Client: The target is a winged helix DNA-binding domain-containing protein from Actinomycetes.

Target sequence: MPVGPDDTGGLDPVVHPIARLSICALLASGAEWLDFAAVRDSTGLSDSALSKHARTLEDAGYLEVRKGAVGRRPRTWFRLTPTGLRRYTAHVAALRALTT

Starting minibinder: NKKREEKLYAVVAVFTLAQNALEDPNGSKKDKKKIKKLLKKLFKKVGKPKNGKKYYLEMIKLLAEPIDYEKIEKFLKEILKDAEAN

Modelled complex:
């Protein structure tokens, strides 16, 4: 049981907003690195919205961000950390519990 | 921004339900392979804003039930068909 109040009914406030939940769901399905464009195109988020939400997830320790280059163009890749995957999975379990 | 929310809800519905099924230790390799194939096709298509909240509510209902691969496959195929129509 996480330390701290359960004022969200067991839901993780970092994961609960639909934009961040969709990023987590997308990344959890493959457990692999996805580049920025792939996540953006699948979620339909703007570049700025994706960057902001990815930063929030990274700051919480749920998302790993890798930067590099393909040729001379910068590229960014995302992957859930083990913590992020566990928190997302627990959040889904909390959603399921609300329907029973 | 209601249109963007519909897209996000559809993404959550697809990938959350699929991941829940893929984590099932009782699911056959064959069933999981079918779901993975559907996810690959949906990966770049599921973001179209259409019926996203409807799919999200259906996902919640399916999550509350024992895992039924036929129902999950049908659900994912319906969303894929809808996404391809846009």
């Amino acid at each position: 049981m996480p330390v701290g109040p359960d004022d969200t009914g067991g839901l993780d406030p970092v994961v609960h907003p639909i934009a961040r939940l969709s990023i987590c769901a997308l990344l959890a399905s493959g457990a692999e690195w996805l580049d920025f464009a792939a996540v953006r195109d699948s979620t339909g988020l703007s570049d700025s919205a994706l960057s902001k939400h990815a930063r929030t997830l990274e700051d919480a320790g749920y998302l790993e961000v890798r930067k590099g280059a393909v040729g001379r163009r910068p590229r960014t890749w995302f992957r859930l950390t083990p913590t992020g995957l566990r928190r997302y999975t627990a959040h889904v379990a909390a959603l399921r519990a609300l329907t029973t | 921004n209601k249109k963007r929310e519909e897209k996000l809800y559809a993404v959550v519905a697809v990938f959350t339900l699929a991941q829940n099924a893929l984590e099932d230790p009782n699911g056959s390799k064959k069933d999981k392979k079918k779901i993975k194939k559907l996810l690959k096709k949906l990966f770049k298509k599921v973001g179209k804003p259409k019926n996203g909240k409807k799919y999200y509510l259906e996902m919640i209902k399916l999550l509350a039930e024992p895992i039924d691969y036929e129902k999950i496959e049908k659900f994912l195929k319906e969303i894929l068909k809808d996404a391809e129509a846009n």

Consultant: Every structure and outcome here is a computed prediction, not a measurement.

Client: Do the binder substitutions p.Leu8Val and p.Phe15Thr impair binding?

Consultant: Yes, predicted binding is impaired, so the start remains the working design. On the binder's first helix, Leu8 rests against target Ile18, Ala19, Thr43 and Leu45, while Phe15 covers target Ala25, Leu26 and Ser29. The variant cannot be placed reliably. Smaller, beta-branched residues may cover less surface and suit the helix poorly.

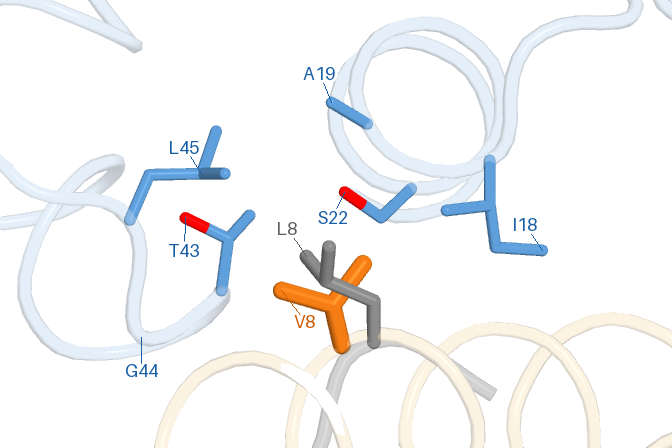
Binder p.Leu8Val (old side chain gray, new orange) is shown with target residues in blue, including Ile18, Ala19, Thr43 and Leu45. Only one of the repeated predictions is pictured each time, with dashes for its possible hydrogen bonds; some don't hold up in repeat predictions, and the text doesn't count them.

Client: Is p.Phe15Leu beneficial, detrimental or neutral?

Consultant: Neutral in the prediction, so Phe15 stays. Leucine keeps target Ala25 and Leu26 but misses Ser29, suggesting that another sizeable hydrophobic residue can serve. Elsewhere, binder Ala64 gains target Thr99, while binder Phe43 loses several contacts.

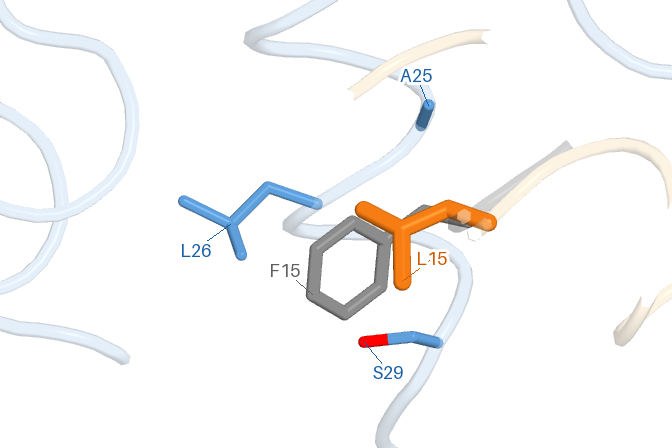
Binder p.Phe15Leu with target Ala25, Leu26 and Ser29.

Client: Is the variant with p.Val12Met and p.Phe43Met predicted to bind more strongly?

Consultant: No, it is expected to bind more weakly and is dropped. Binder Val12 nestles against target Ile18, Leu21 and Ser22. Phe43, on the binder's second helix, meets target Leu26, Leu34 and Ala38, with a backbone hydrogen bond to Ser42. No dependable complex emerges to show which methionine fits badly.

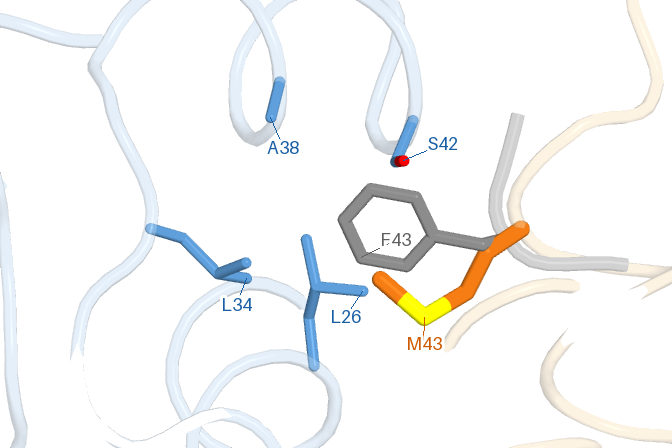
Binder p.Phe43Met with target Leu26, Leu34, Ala38 and Ser42.

Client: Could you say whether p.Val12Met with p.Phe15Met is favourable for binding?

Consultant: Unfavourable, as modelled, and neither is kept. The binder's placement becomes uncertain. Both rounds containing Met12 fare worse, so a long side chain may crowd target Ile18, Leu21 and Ser22, although neither round isolates it.

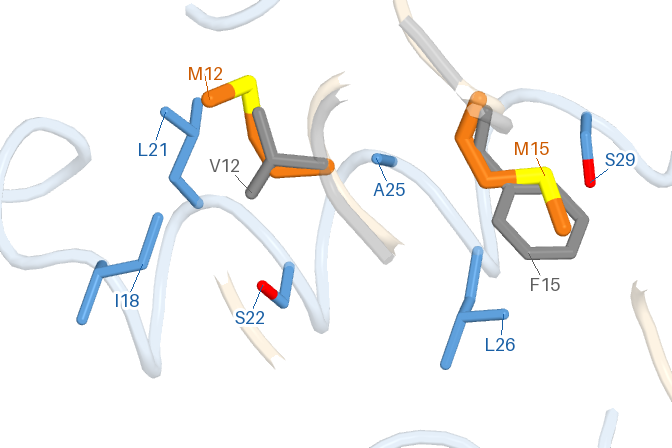
Binder p.Val12Met and p.Phe15Met with target Ile18, Leu21, Ser22, Ala25, Leu26 and Ser29.

Client: Would a variant with p.Thr16Val and p.Asn20Leu bind less well than the working design?

Consultant: No, it is predicted to bind better, and both first-helix substitutions carry forward. Val16 gives up threonine's hydrogen bond to target Tyr88 but still touches Val92. Leu20 lies against target Arg96, where Asn20 has no steady partner. The pair may offer a better nonpolar match to valine and arginine's hydrocarbon stem.

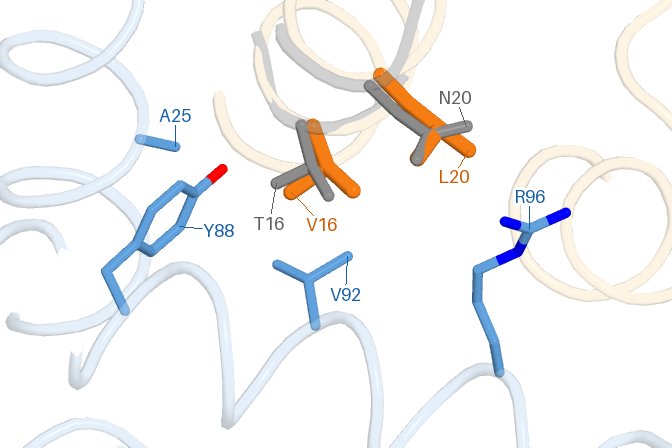
Binder p.Thr16Val and p.Asn20Leu with target Ala25, Tyr88, Val92 and Arg96.

Client: Do p.Val12Arg and p.Leu20Ile impair binding?

Consultant: Yes, predicted binding is severely impaired, and both are discarded. No credible binding arrangement remains. A long, charged arginine plausibly clashes where valine fits against target Ile18 and Leu21, though isoleucine could also disturb the contact with target Arg96.

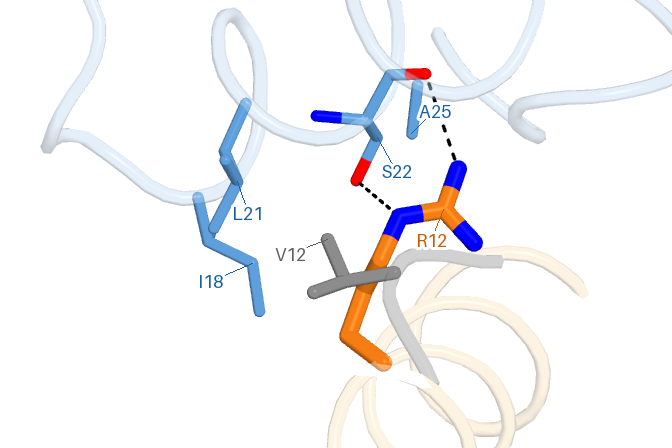
Binder p.Val12Arg with target Ile18, Leu21, Ser22 and Ala25.

Client: Which label fits p.Leu63Val: beneficial, detrimental or neutral?

Consultant: Strongly detrimental by prediction, so Leu63 stays. From the binder's third helix, it leans on target Arg96 and forms a backbone hydrogen bond to it. With valine, the complex is uncertain. Its shorter reach or lower helix preference may undermine that attachment.

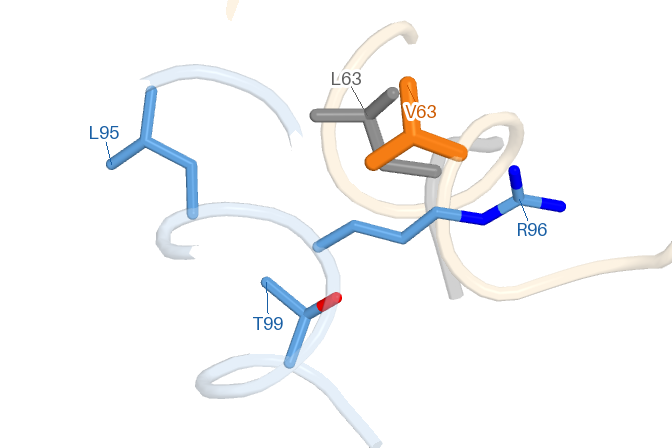
Binder p.Leu63Val with target Leu95, Arg96 and Thr99.

Client: Is the p.Ile60Val variant predicted to bind more strongly?

Consultant: No, predicted binding is comparable, and Ile60 is retained. Either residue reaches target Thr99 from the third helix, so isoleucine's extra carbon seems to add little.

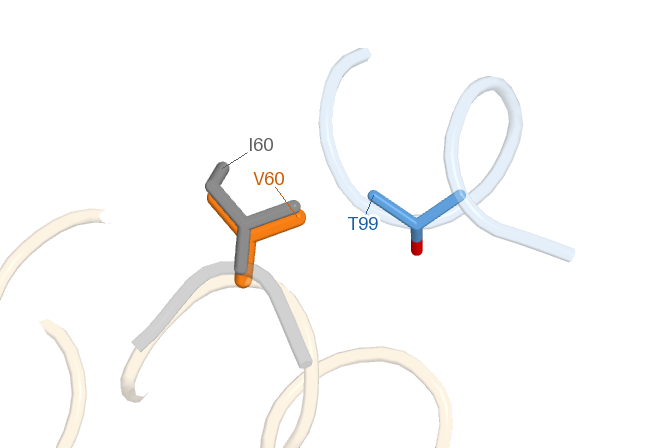
Binder p.Ile60Val with target Thr99.

Client: Is p.Glu65Gly a favourable change for binding?

Consultant: Yes, it is computed to be favourable and joins the working design. This binder loop position has a backbone hydrogen bond to target Arg96 before and after, so the contacts do not explain the gain. Glycine may let the loop bend more comfortably.

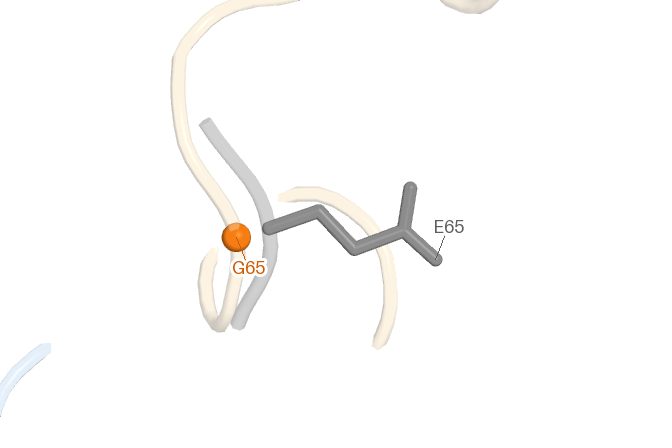
Binder p.Glu65Gly, with no target residue near enough to draw.

Client: Would adding p.Leu8Ala and p.Leu39Val make the working design bind less well?

Consultant: No, modelled binding improves, and both are adopted. Ala8 keeps only target Ile18 from leucine's broad footprint, and second-helix Val39 loses a glancing contact with target Ser29. Meanwhile, binder Gln19 leaves target Ala28 and gains a hydrogen bond to Tyr88. The smaller pair may let the binder settle differently, but their contributions cannot be separated.

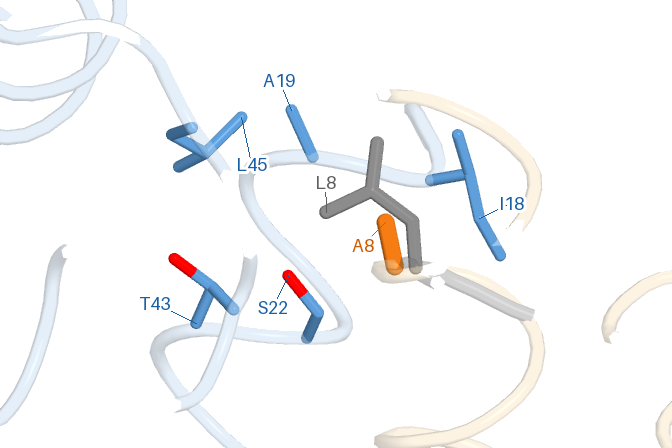
Binder p.Leu8Ala with target Ile18, Ala19, Ser22, Thr43 and Leu45.

Client: Do p.Arg4Tyr and p.Ile60Ser impair binding?

Consultant: Yes, predicted binding suffers, so neither is kept. Early in the first helix, tyrosine trades arginine's contact with target Ser46 for Gly44 and Leu45. Ser60 only grazes target Thr99. Since valine is tolerated there, lost nonpolar packing is a possible cause, though tyrosine may contribute.

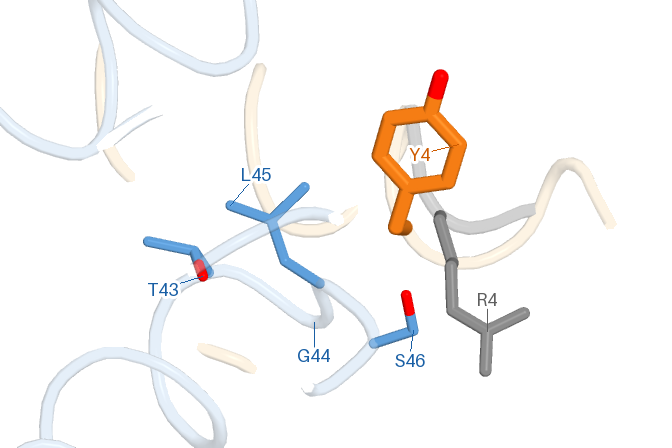
Binder p.Arg4Tyr with target Thr43, Gly44, Leu45 and Ser46.

Client: Is p.Tyr9Asn with p.Tyr56Glu beneficial, detrimental or neutral?

Consultant: Highly detrimental in the prediction, so both tyrosines stay. They converge on target Ile18 from the binder's first and third helices, and without them no trustworthy complex forms. Smaller polar or charged residues probably cover that hydrophobic side chain poorly.

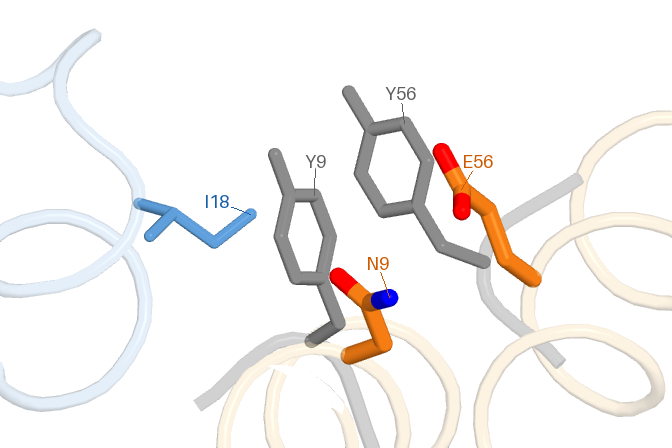
Binder p.Tyr9Asn and p.Tyr56Glu with target Ile18.

Client: Is the variant with p.Phe43Arg and p.Ile67Pro expected to bind more strongly?

Consultant: No, it is predicted to be comparable, and the working design stands. Arg43 gives up target Leu26 and Ser42, keeps Leu34, and adds a hydrogen bond to Ser29 and a salt bridge with Glu32. Binder loop position 67 only brushes target Arg96 with either residue.

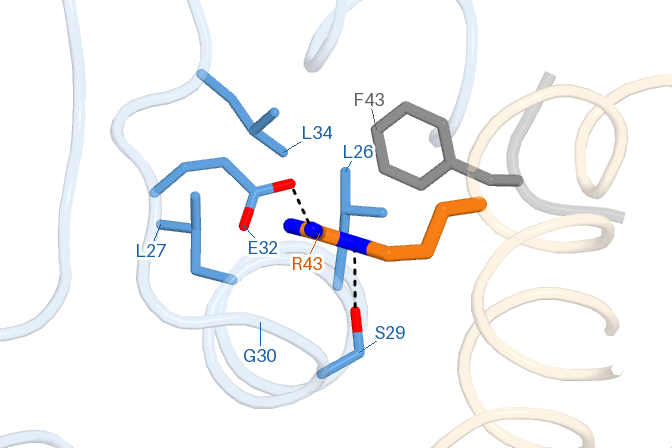
Binder p.Phe43Arg with target Leu26, Ser29, Glu32 and Leu34.

Client: Could you say whether p.Met59Ala favours binding?

Consultant: It is predicted to be very unfavourable, so Met59 remains. Neither residue at this third-helix position steadily touches the target, yet binder Tyr56 and Leu63 lose their packing against target Ile18 and Arg96, respectively. Methionine may support the binder's fold from within.

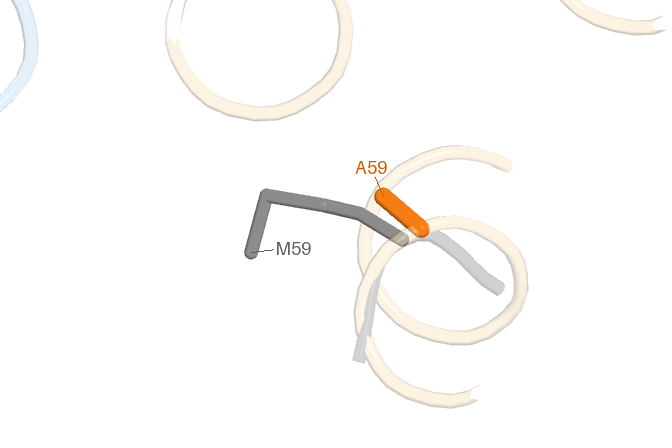
Binder p.Met59Ala, with no target residue near enough to draw.

Client: Would the variant with p.Phe43Arg alone bind less well than the working design?

Consultant: No, it is expected to bind better, and Arg43 is adopted. Phenylalanine's contacts with target Leu26, Leu34 and Ser42 give way to hydrogen bonds with Ser29, including its backbone, and a salt bridge with Glu32. Arginine seems to suit this polar, acidic edge. The comparison suggests that Pro67 cancels the benefit in the paired round.

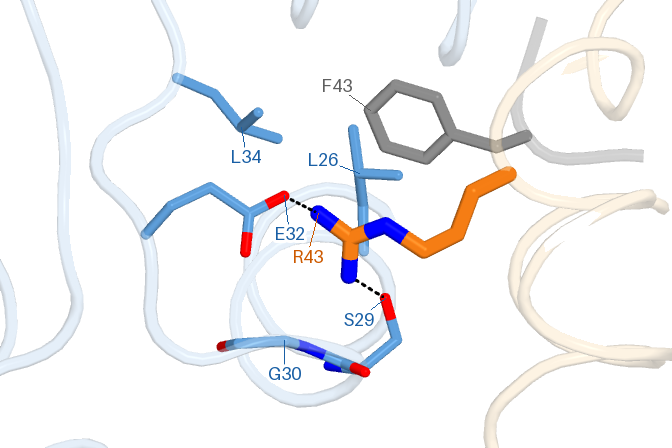
Binder p.Phe43Arg with target Leu26, Ser29, Gly30, Glu32 and Leu34.

Client: Do p.Gln19Tyr and p.Asp82Glu impair binding?

Consultant: No, they improve predicted binding, and both are kept. First-helix Gln19 hydrogen-bonds to target Tyr88 and Thr89. Tyrosine retains the Thr89 bond and spreads its ring across target Ala28, Leu85, Tyr88 and Thr89. Position 82, on the binder's fourth helix, has no steady target contact either way, so tyrosine is the likelier contributor, though it is not tested alone.

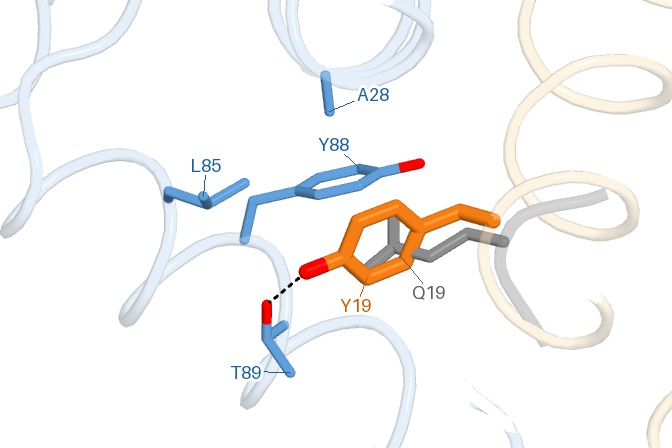
Binder p.Gln19Tyr with target Ala28, Leu85, Tyr88 and Thr89.

Client: Which design is best overall?

Consultant: The one carrying p.Leu8Ala, p.Thr16Val, p.Gln19Tyr, p.Asn20Leu, p.Leu39Val, p.Phe43Arg, p.Glu65Gly and p.Asp82Glu. It is predicted to bind far better than the start, with a confidently modelled interface.

Final sequence: NKKREEKAYAVVAVFVLAYLALEDPNGSKKDKKKIKKLVKKLRKKVGKPKNGKKYYLEMIKLLAGPIDYEKIEKFLKEILKEAEAN

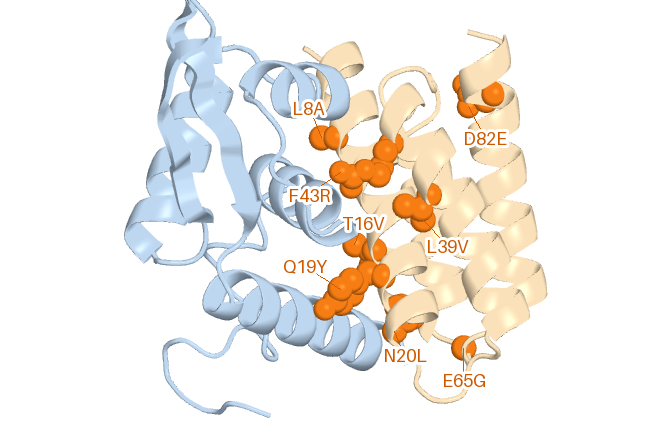
The final complex shows the target in pale blue and the binder in pale orange, with side chains that differ from the start as orange spheres.

Client: What does this target want from a binder?

Consultant: The predictions favour a largely hydrophobic face on the binder's first helix: Tyr9 and compact Val12 against target Ile18, phenylalanine or leucine at 15 over target Ala25 and Leu26, and nonpolar Val16 and Leu20 toward target Val92 and Arg96. They also favour designs with small Ala8 and an aromatic hydrogen-bonding residue at 19, beside target Tyr88 and Thr89.

Around that helix, they favour positively charged Arg43 for target Ser29 and Glu32, isoleucine or valine at 60 for target Thr99, and Leu63 and Gly65 beside target Arg96.

They argue against trimming binder Met59 or Leu63, and against proline at 67. Less certainly, because the evidence comes from pairs, they disfavour long or charged residues at 12 and small polar or acidic replacements at 9, 15, 56 and 60.